Client: The target is a response regulator transcription factor from Planctomycetota, possibly a single domain of it.

Target sequence: MSRLVVQEGQEVRLDNPPQSRLSTLSPRERELLRVLAKGMSLKEAATVLGISYKTADKQKASLMSKLDIHDRVELARYAIREGMVQP

Starting nanobody, numbered sequentially: EVQLAESGGGLVEPGGSLRLSCAASGRISDLFLVGWGRQAPGKQRELVATILKNGFIFYVDSVKGRFTISRDNAKNTVYLQMNSLKPEDTAVYYCNAFKRPSPYPSGGSWGQGTQVTVSS

A model of the two together, with the target as the first chain:
Amino acid sequence: MSRLVVQEGQEVRLDNPPQSRLSTLSPRERELLRVLAKGMSLKEAATVLGISYKTADKQKASLMSKLDIHDRVELARYAIREGMVQP
Amino acid sequence: EVQLAESGGGLVEPGGSLRLSCAASGRISDLFLVGWGRQAPGKQRELVATILKNGFIFYVDSVKGRFTISRDNAKNTVYLQMNSLKPEDTAVYYCNAFKRPSPYPSGGSWGQGTQVTVSS
Repeated sequence: MSRLVVQEGQEVRLDNPPQSRLSTLSPRERELLRVLAKGMSLKEAATVLGISYKTADKQKASLMSKLDIHDRVELARYAIREGMVQP
Repeated sequence: EVQLAESGGGLVEPGGSLRLSCAASGRISDLFLVGWGRQAPGKQRELVATILKNGFIFYVDSVKGRFTISRDNAKNTVYLQMNSLKPEDTAVYYCNAFKRPSPYPSGGSWGQGTQVTVSS
């Protein structure tokens, strides 16, 4: 039945549709992911988004945790896979 | 420091259009970004649209498909074409610019603002 019971989260990385993890991001986190995936530094991203560097750093940590992503290469691959940026 | 002057605001019916202009005192092609923000009564200022030196453009979700940012480097001017306007778009609209990335939003230049009112 409830589709996910088997693949849900026990060990998680399993996956799940990327859509479901992406939906856990706030709108601001989603935009931060988009700009970081384009190769901007965190300071550049913060400036584009109109927030402080400190706020951007906190949001970056949050979005990486929610997506279970550990470095920039994974982040860029994720964003390309989800159609958020062009290869 | 960049001086920014907005124009083009006004009163418009829902569904209508307005085009905002922002004249800059410095060369906008040299800036890290130029853009538009807005502040509705009782709310904090929010970004609306930005265009980066390399041409990348970002919009907040609430205006995607309705607003278009552009710039004319020769005229040193930034534009915001606003179509399909809604009452929730009512705000003072500000042009902004950053010469370079900043750790603080206050590190940029902002104009005095132009009022946009969408009302029947």

Consultant: All structures and outcomes here are computed, and none has been confirmed by experiment.

Client: What does F32->Y + L52->W + P105->W do? Binder F32 rests on target E44, T47 and V48, L52 on target M40 and V48, and P105 on target G50 to S52.

Consultant: Predicted affinity is much lower than for the starting design, our reference. No reliable pose emerges; three larger side chains may crowd the interface.

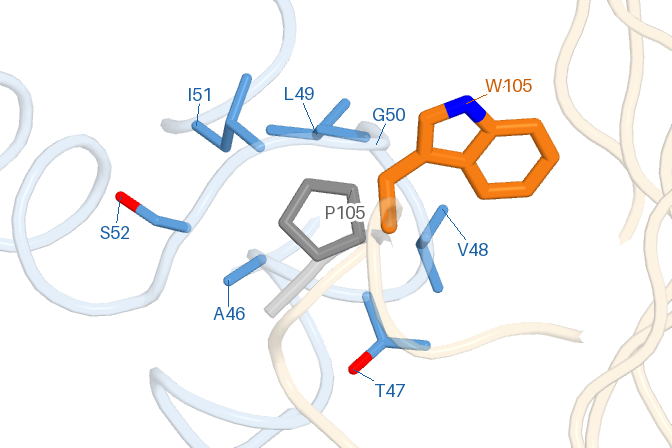
P105->W overlaid on the earlier pose near target G50 to S52, with the old side chain gray, the new one orange and the target blue. Only one of the repeated predictions is pictured each time, with dashes for its possible hydrogen bonds; some don't hold up in repeat predictions, and the text doesn't count them.

Client: And L52->Y + F56->L + F58->I? In CDR2, F56 lies against target K38 and M40, and F58 joins L52 on target V48.

Consultant: This is a far poorer predicted binder, with no dependable placement. Reshaping three packing residues together probably spoils their fit.

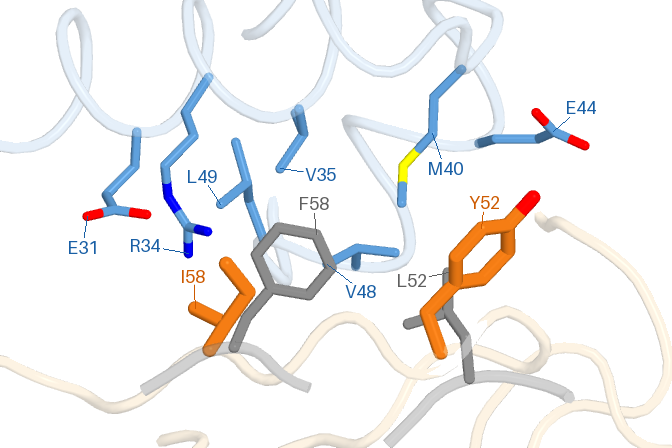
F58->I and L52->Y near target M40, V48 and L49.

Client: How about F56->L + S102->Y + P103->R? In CDR3, S102 and P103 make backbone hydrogen bonds with target T47 and Y53, respectively.

Consultant: The variant is computed to be unfavorable. Its pose is uncertain, so contacts cannot explain why.

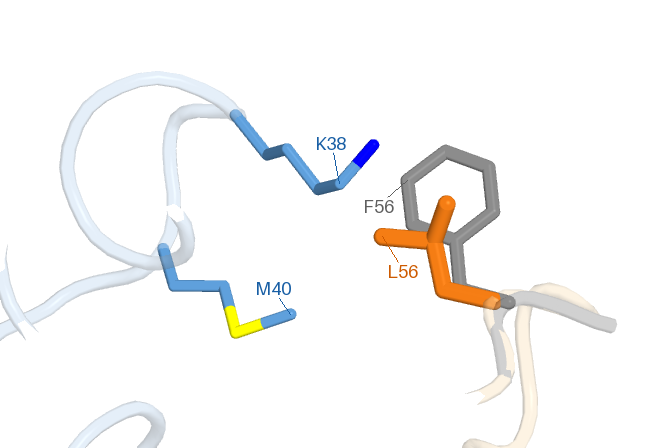
F56->L overlaid on the earlier pose beside target K38 and M40.

Client: What of F56->M + F58->H + P103->L, replacing residues that touch target K38 and M40, V48, and Y53?

Consultant: Predicted affinity is higher, and this becomes the reference. M56 keeps both contacts. H58 hydrogen-bonds to target E31 and packs against target V35, V48 and L49, while L103 retains the backbone bond and adds target K43. Binder D61 gains a salt bridge to target R34. Histidine plausibly suits a spot where an acid borders nonpolar residues, though no substitution is isolated.

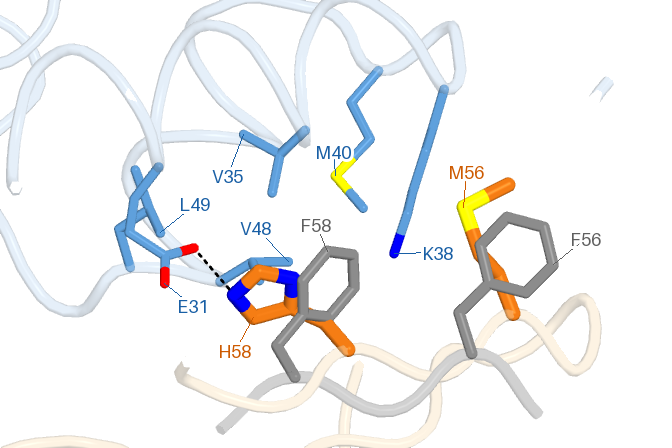
F58->H and F56->M among target E31, K38, M40 and V48.

Client: Then K53->R + P101->S + S102->N? Binder K53 has no steady partner, P101 sits on target K43 and E44, and S102 bonds to target T47.

Consultant: Expect a much weaker binder. R53 remains unengaged, S101 keeps only target K43, and N102 loses the bond. Removing proline may loosen CDR3.

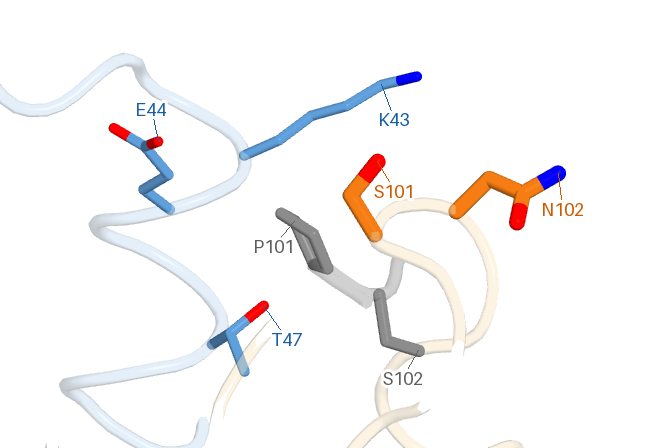
P101->S and S102->N near target K43, E44 and T47.

Client: What about F32->Y + M56->F + S102->R? F32 now touches target E44 and T47, M56 target K38 and M40, and S102 target T47.

Consultant: It is computed to be strongly unfavorable, with no trustworthy pose. The starting design accommodates F56, so the other two substitutions seem likelier causes.

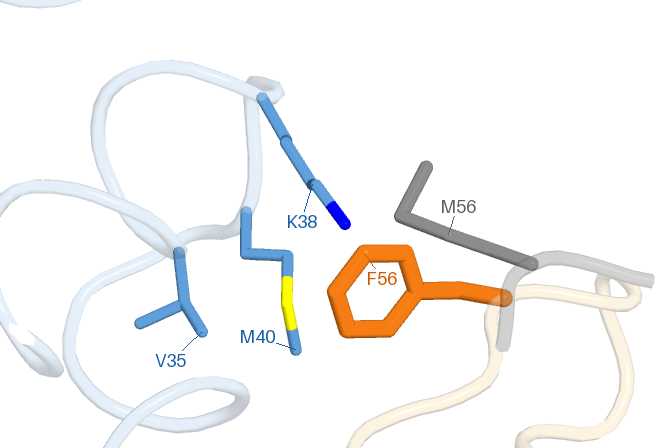
M56->F beside target V35, K38 and M40.

Client: How does P101->T + S102->F + Y104->N fare? P101 and S102 meet target K43, E44 and T47; Y104 only grazes target S52.

Consultant: Predicted affinity falls steeply, and the nanobody finds no convincing position. Three nearby changes may distort the loop.

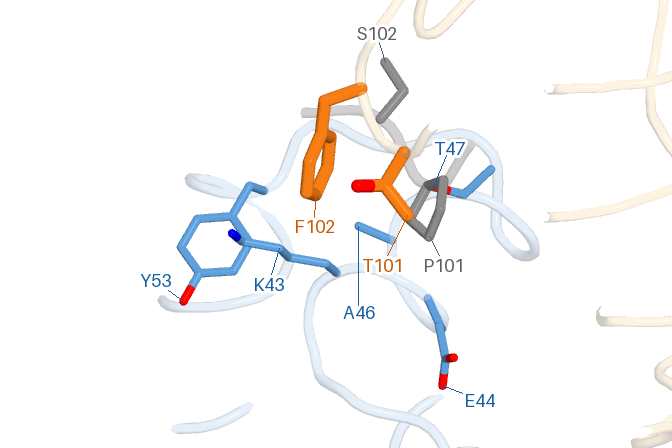
P101->T and S102->F near target K43, T47 and Y53.

Client: And L52->Q + M56->I + F98->M? L52 covers target M40 and V48, M56 target K38 and M40, and F98 target T47.

Consultant: That gives a much poorer predicted binder without a settled pose. A polar glutamine may suit the nonpolar M40 and V48 patch badly.

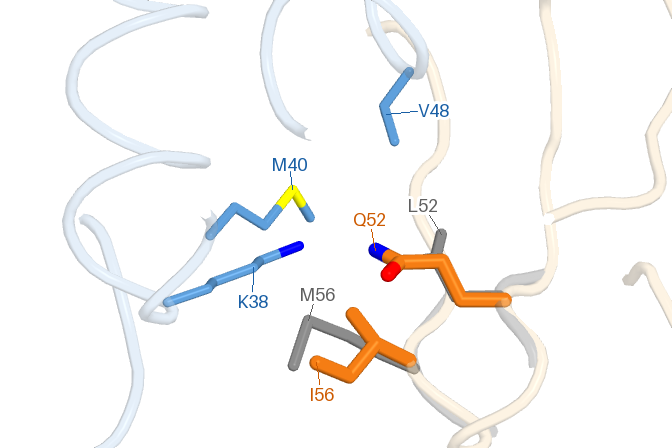
L52->Q and M56->I by target K38, M40 and V48.

Client: What happens with F32->Y + S102->N + Y104->D, where the old residues meet target E44, T47 and, lightly, S52?

Consultant: It is expected to be a weaker binder. Y32 keeps only target E44, N102 just brushes target T47, and D104 has no lasting partner. Binder L33 and L52 both leave target V48, so lost nonpolar packing may contribute.

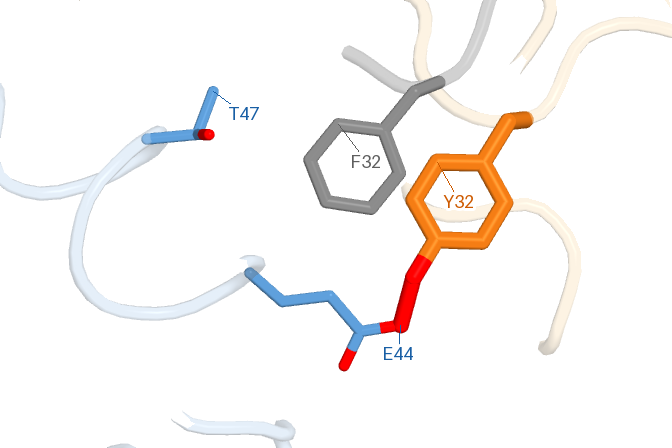
F32->Y next to target E44 and T47.

Client: Consider I57->L + Y59->L + Y104->W. I57 has a backbone hydrogen bond with target K38; Y59 and Y104 skim target E31 and S52.

Consultant: Predicted affinity is lower. W104 packs on target G50, but L57 loses the bond and L59 disengages. The salt bridge from binder D61 also disappears, and these losses probably outweigh the added packing.

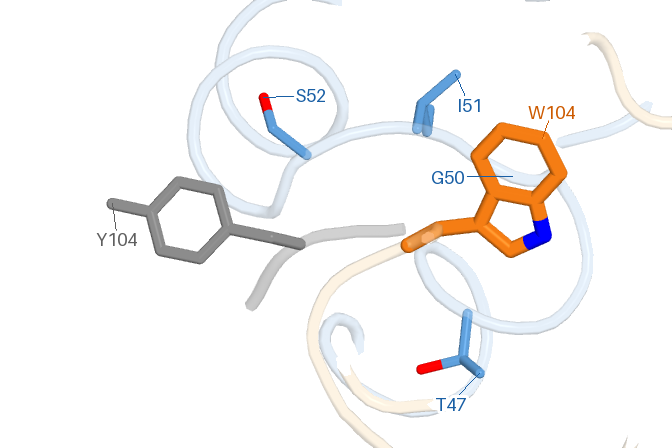
Y104->W near target G50, I51 and S52.

Client: What about F32->Y + L52->I + H58->K? F32 and L52 pack around target T47 and V48, and H58 bonds to target E31.

Consultant: The combination is computed to be highly unfavorable and yields no reliable pose. Lysine could pair with that acid, but might be repelled by target R34 and K38.

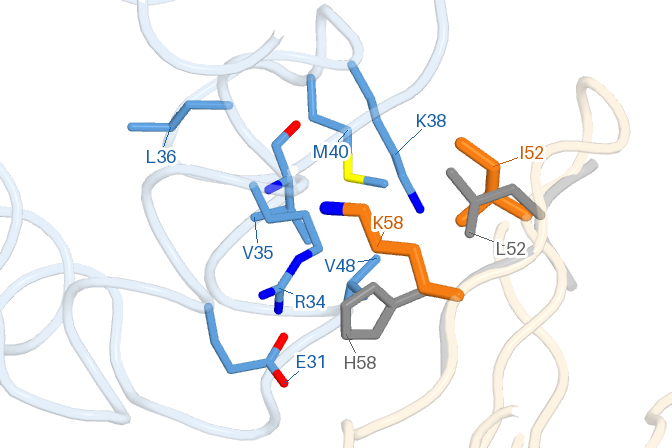
H58->K and L52->I overlaid on the earlier pose near target E31, R34 and V48.

Client: And K53->R + H58->F + S102->D? Binder K53 is free, while H58 and S102 bond to target E31 and T47.

Consultant: This is a poorer predicted binder. D102 keeps its bond, but F58 can only pack against target E31 and L49. Binder L103 loses its bond to target Y53, and D61 its salt bridge. Fewer polar links may explain the decline.

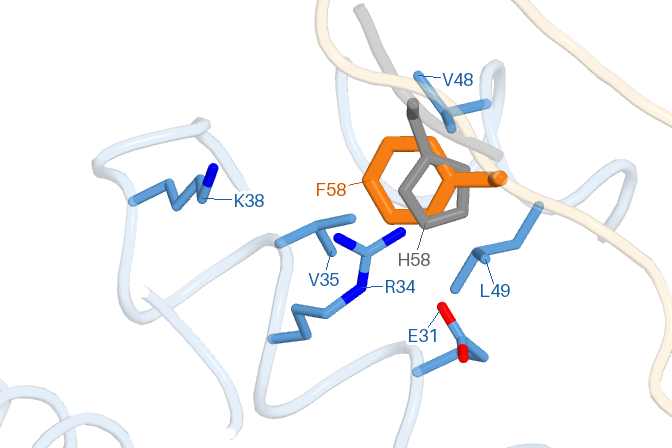
H58->F among target E31, V48 and L49.

Client: How about F32->L + L33->G + F98->V? All three rest on target T47, with F32 also on target E44 and L33 on target V48.

Consultant: It is expected to be a stronger binder and becomes the reference. The pose shifts: L32 and G33 hardly reach target T47, while V98 stays on it. Binder T50 gains target V48, and L52 adds target E44 and T47, although D61's salt bridge and S102's bond go. Smaller side chains may let CDR2 settle closer.

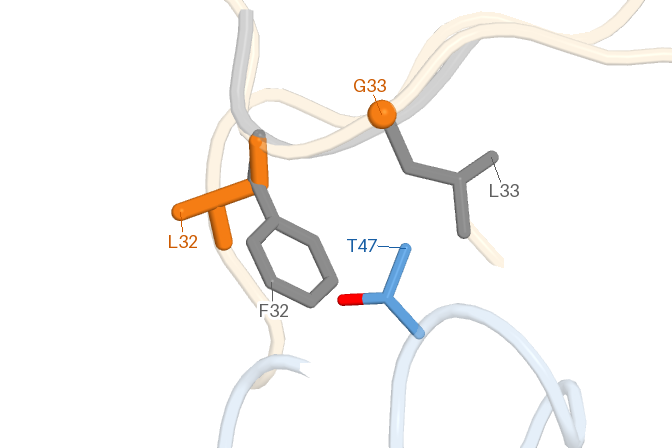
F32->L and L33->G at target T47, with the old binder overlaid on the new pose.

Client: What does L32->F + G33->L + H58->F do? The CDR1 pair grazes target T47, and H58 bonds to target E31.

Consultant: Predicted affinity is far lower. The old CDR1 packing returns, but binder L52 leaves target E44 and T47, N54 loses a hydrogen bond to target E44, and F58 cannot bond to target E31. More CDR1 contact apparently costs CDR2 its fit.

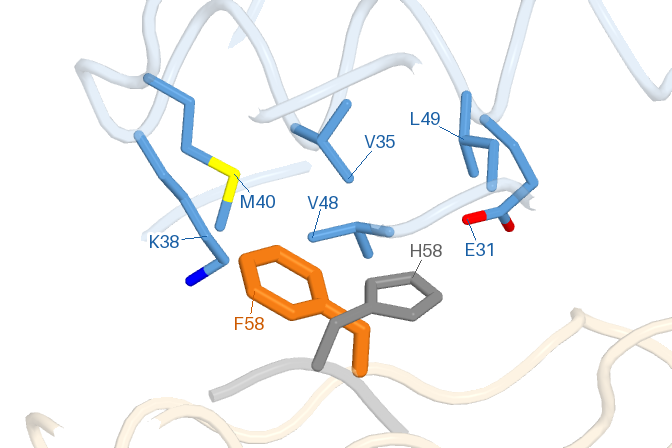
H58->F near target E31, V35, K38 and M40.

Client: And G33->R + L52->I + Y104->H? G33 skims target T47, L52 spans target M40, E44, T47 and V48, and Y104 brushes target I51 and S52.

Consultant: The result is a much poorer predicted binder. R33 bonds to the backbone of target T47, but I52 loses target M40 and H104 detaches. Burying arginine's charge may cost more than its bond returns.

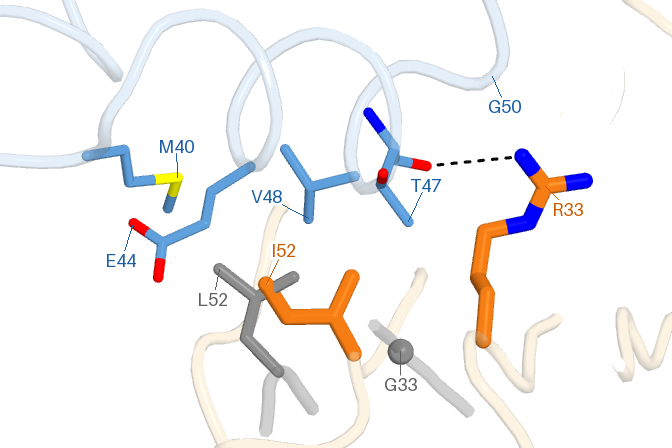
L52->I and G33->R around target M40, T47 and V48.

Client: What of T50->R + Y104->W + P105->R? Binder T50 sits on target V48; Y104 and P105 lightly touch the target's G50 to S52 loop.

Consultant: This is computed to be very unfavorable. R50 bonds to the backbone of target T47, W104 reaches target K54, and R105 grazes target S52. The added contacts do not explain the drop; charge against nonpolar V48 might.

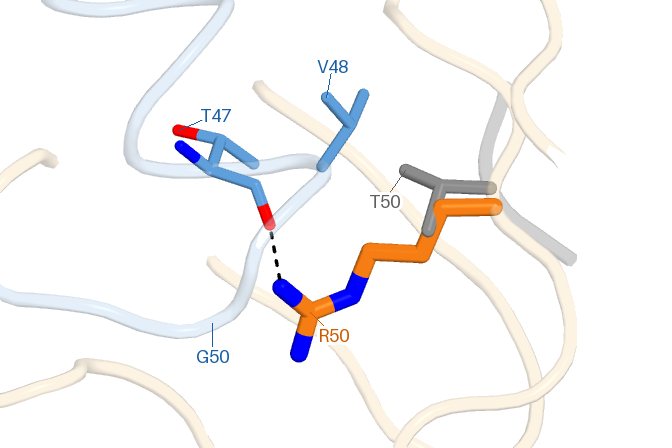
T50->R beside target T47, V48 and G50.

Client: How does L32->F + G33->F + P101->A fare? L32 and G33 skim target T47, and P101 rests on target K43.

Consultant: It is expected to be a far weaker binder, with no credible pose. Two aromatic rings may overfill the space beside target T47.

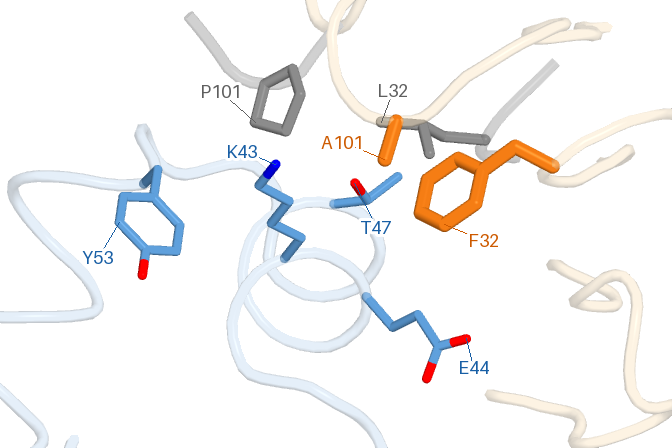
L32->F and P101->A near target K43, E44 and T47.

Client: And L31->F + R100->P + G108->A? None of these binder residues contacts the target steadily.

Consultant: Predicted affinity is higher, making this the reference. The new residues make no steady contact either, but binder L103 takes over target K43 from P101, and Y104 gains target T47. Proline and alanine may stiffen CDR3, though contacts alone cannot establish the cause.

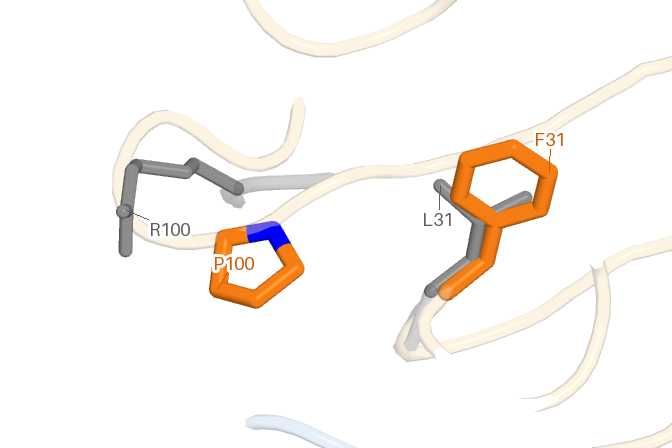
L31->F and R100->P, with no target residue close enough to be drawn.

Client: Which design is best overall?

Consultant: The current reference: EVQLAESGGGLVEPGGSLRLSCAASGRISDFLGVGWGRQAPGKQRELVATILKNGMIHYVDSVKGRFTISRDNAKNTVYLQMNSLKPEDTAVYYCNAVKPPSLYPSGASWGQGTQVTVSS

It carries F56->M + F58->H + P103->L, then F32->L + L33->G + F98->V, then L31->F + R100->P + G108->A. It is a far better predicted binder than the start, with a moderately confident interface.

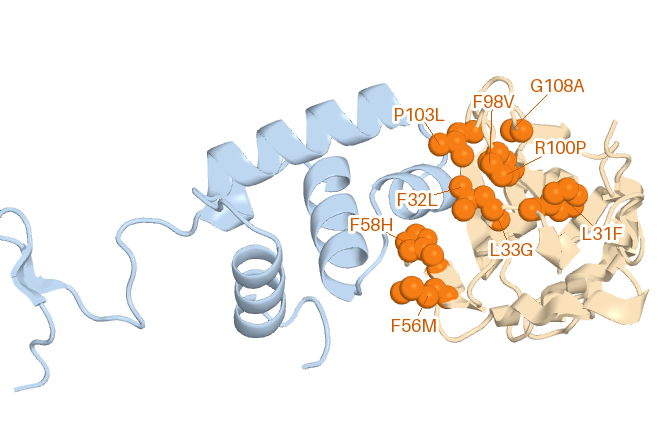
The final complex, target pale blue and binder pale orange, with side chains that differ from the start as orange spheres.

Client: What does this target want from a binder?

Consultant: The predictions favor nonpolar packing around target M40, T47 and V48, with hydrogen bonds to the neighboring acids. On the binder, that means leucine at 52 in the center, threonine at 50 against target V48, and flexible methionine at 56 along target K38 and M40. H58 and N54 supply the bonds to target E31 and E44. Smaller residues at 32, 33 and 98 appear to leave room around target T47, while L103 covers target K43 and Y104 covers target T47, G50 and I51.

They disfavor renewed bulk at 32 and 33, arginine at 33 or 50, and replacing L52, H58, P101 or S102. Since substitutions always come in groups, each individual preference remains an inference.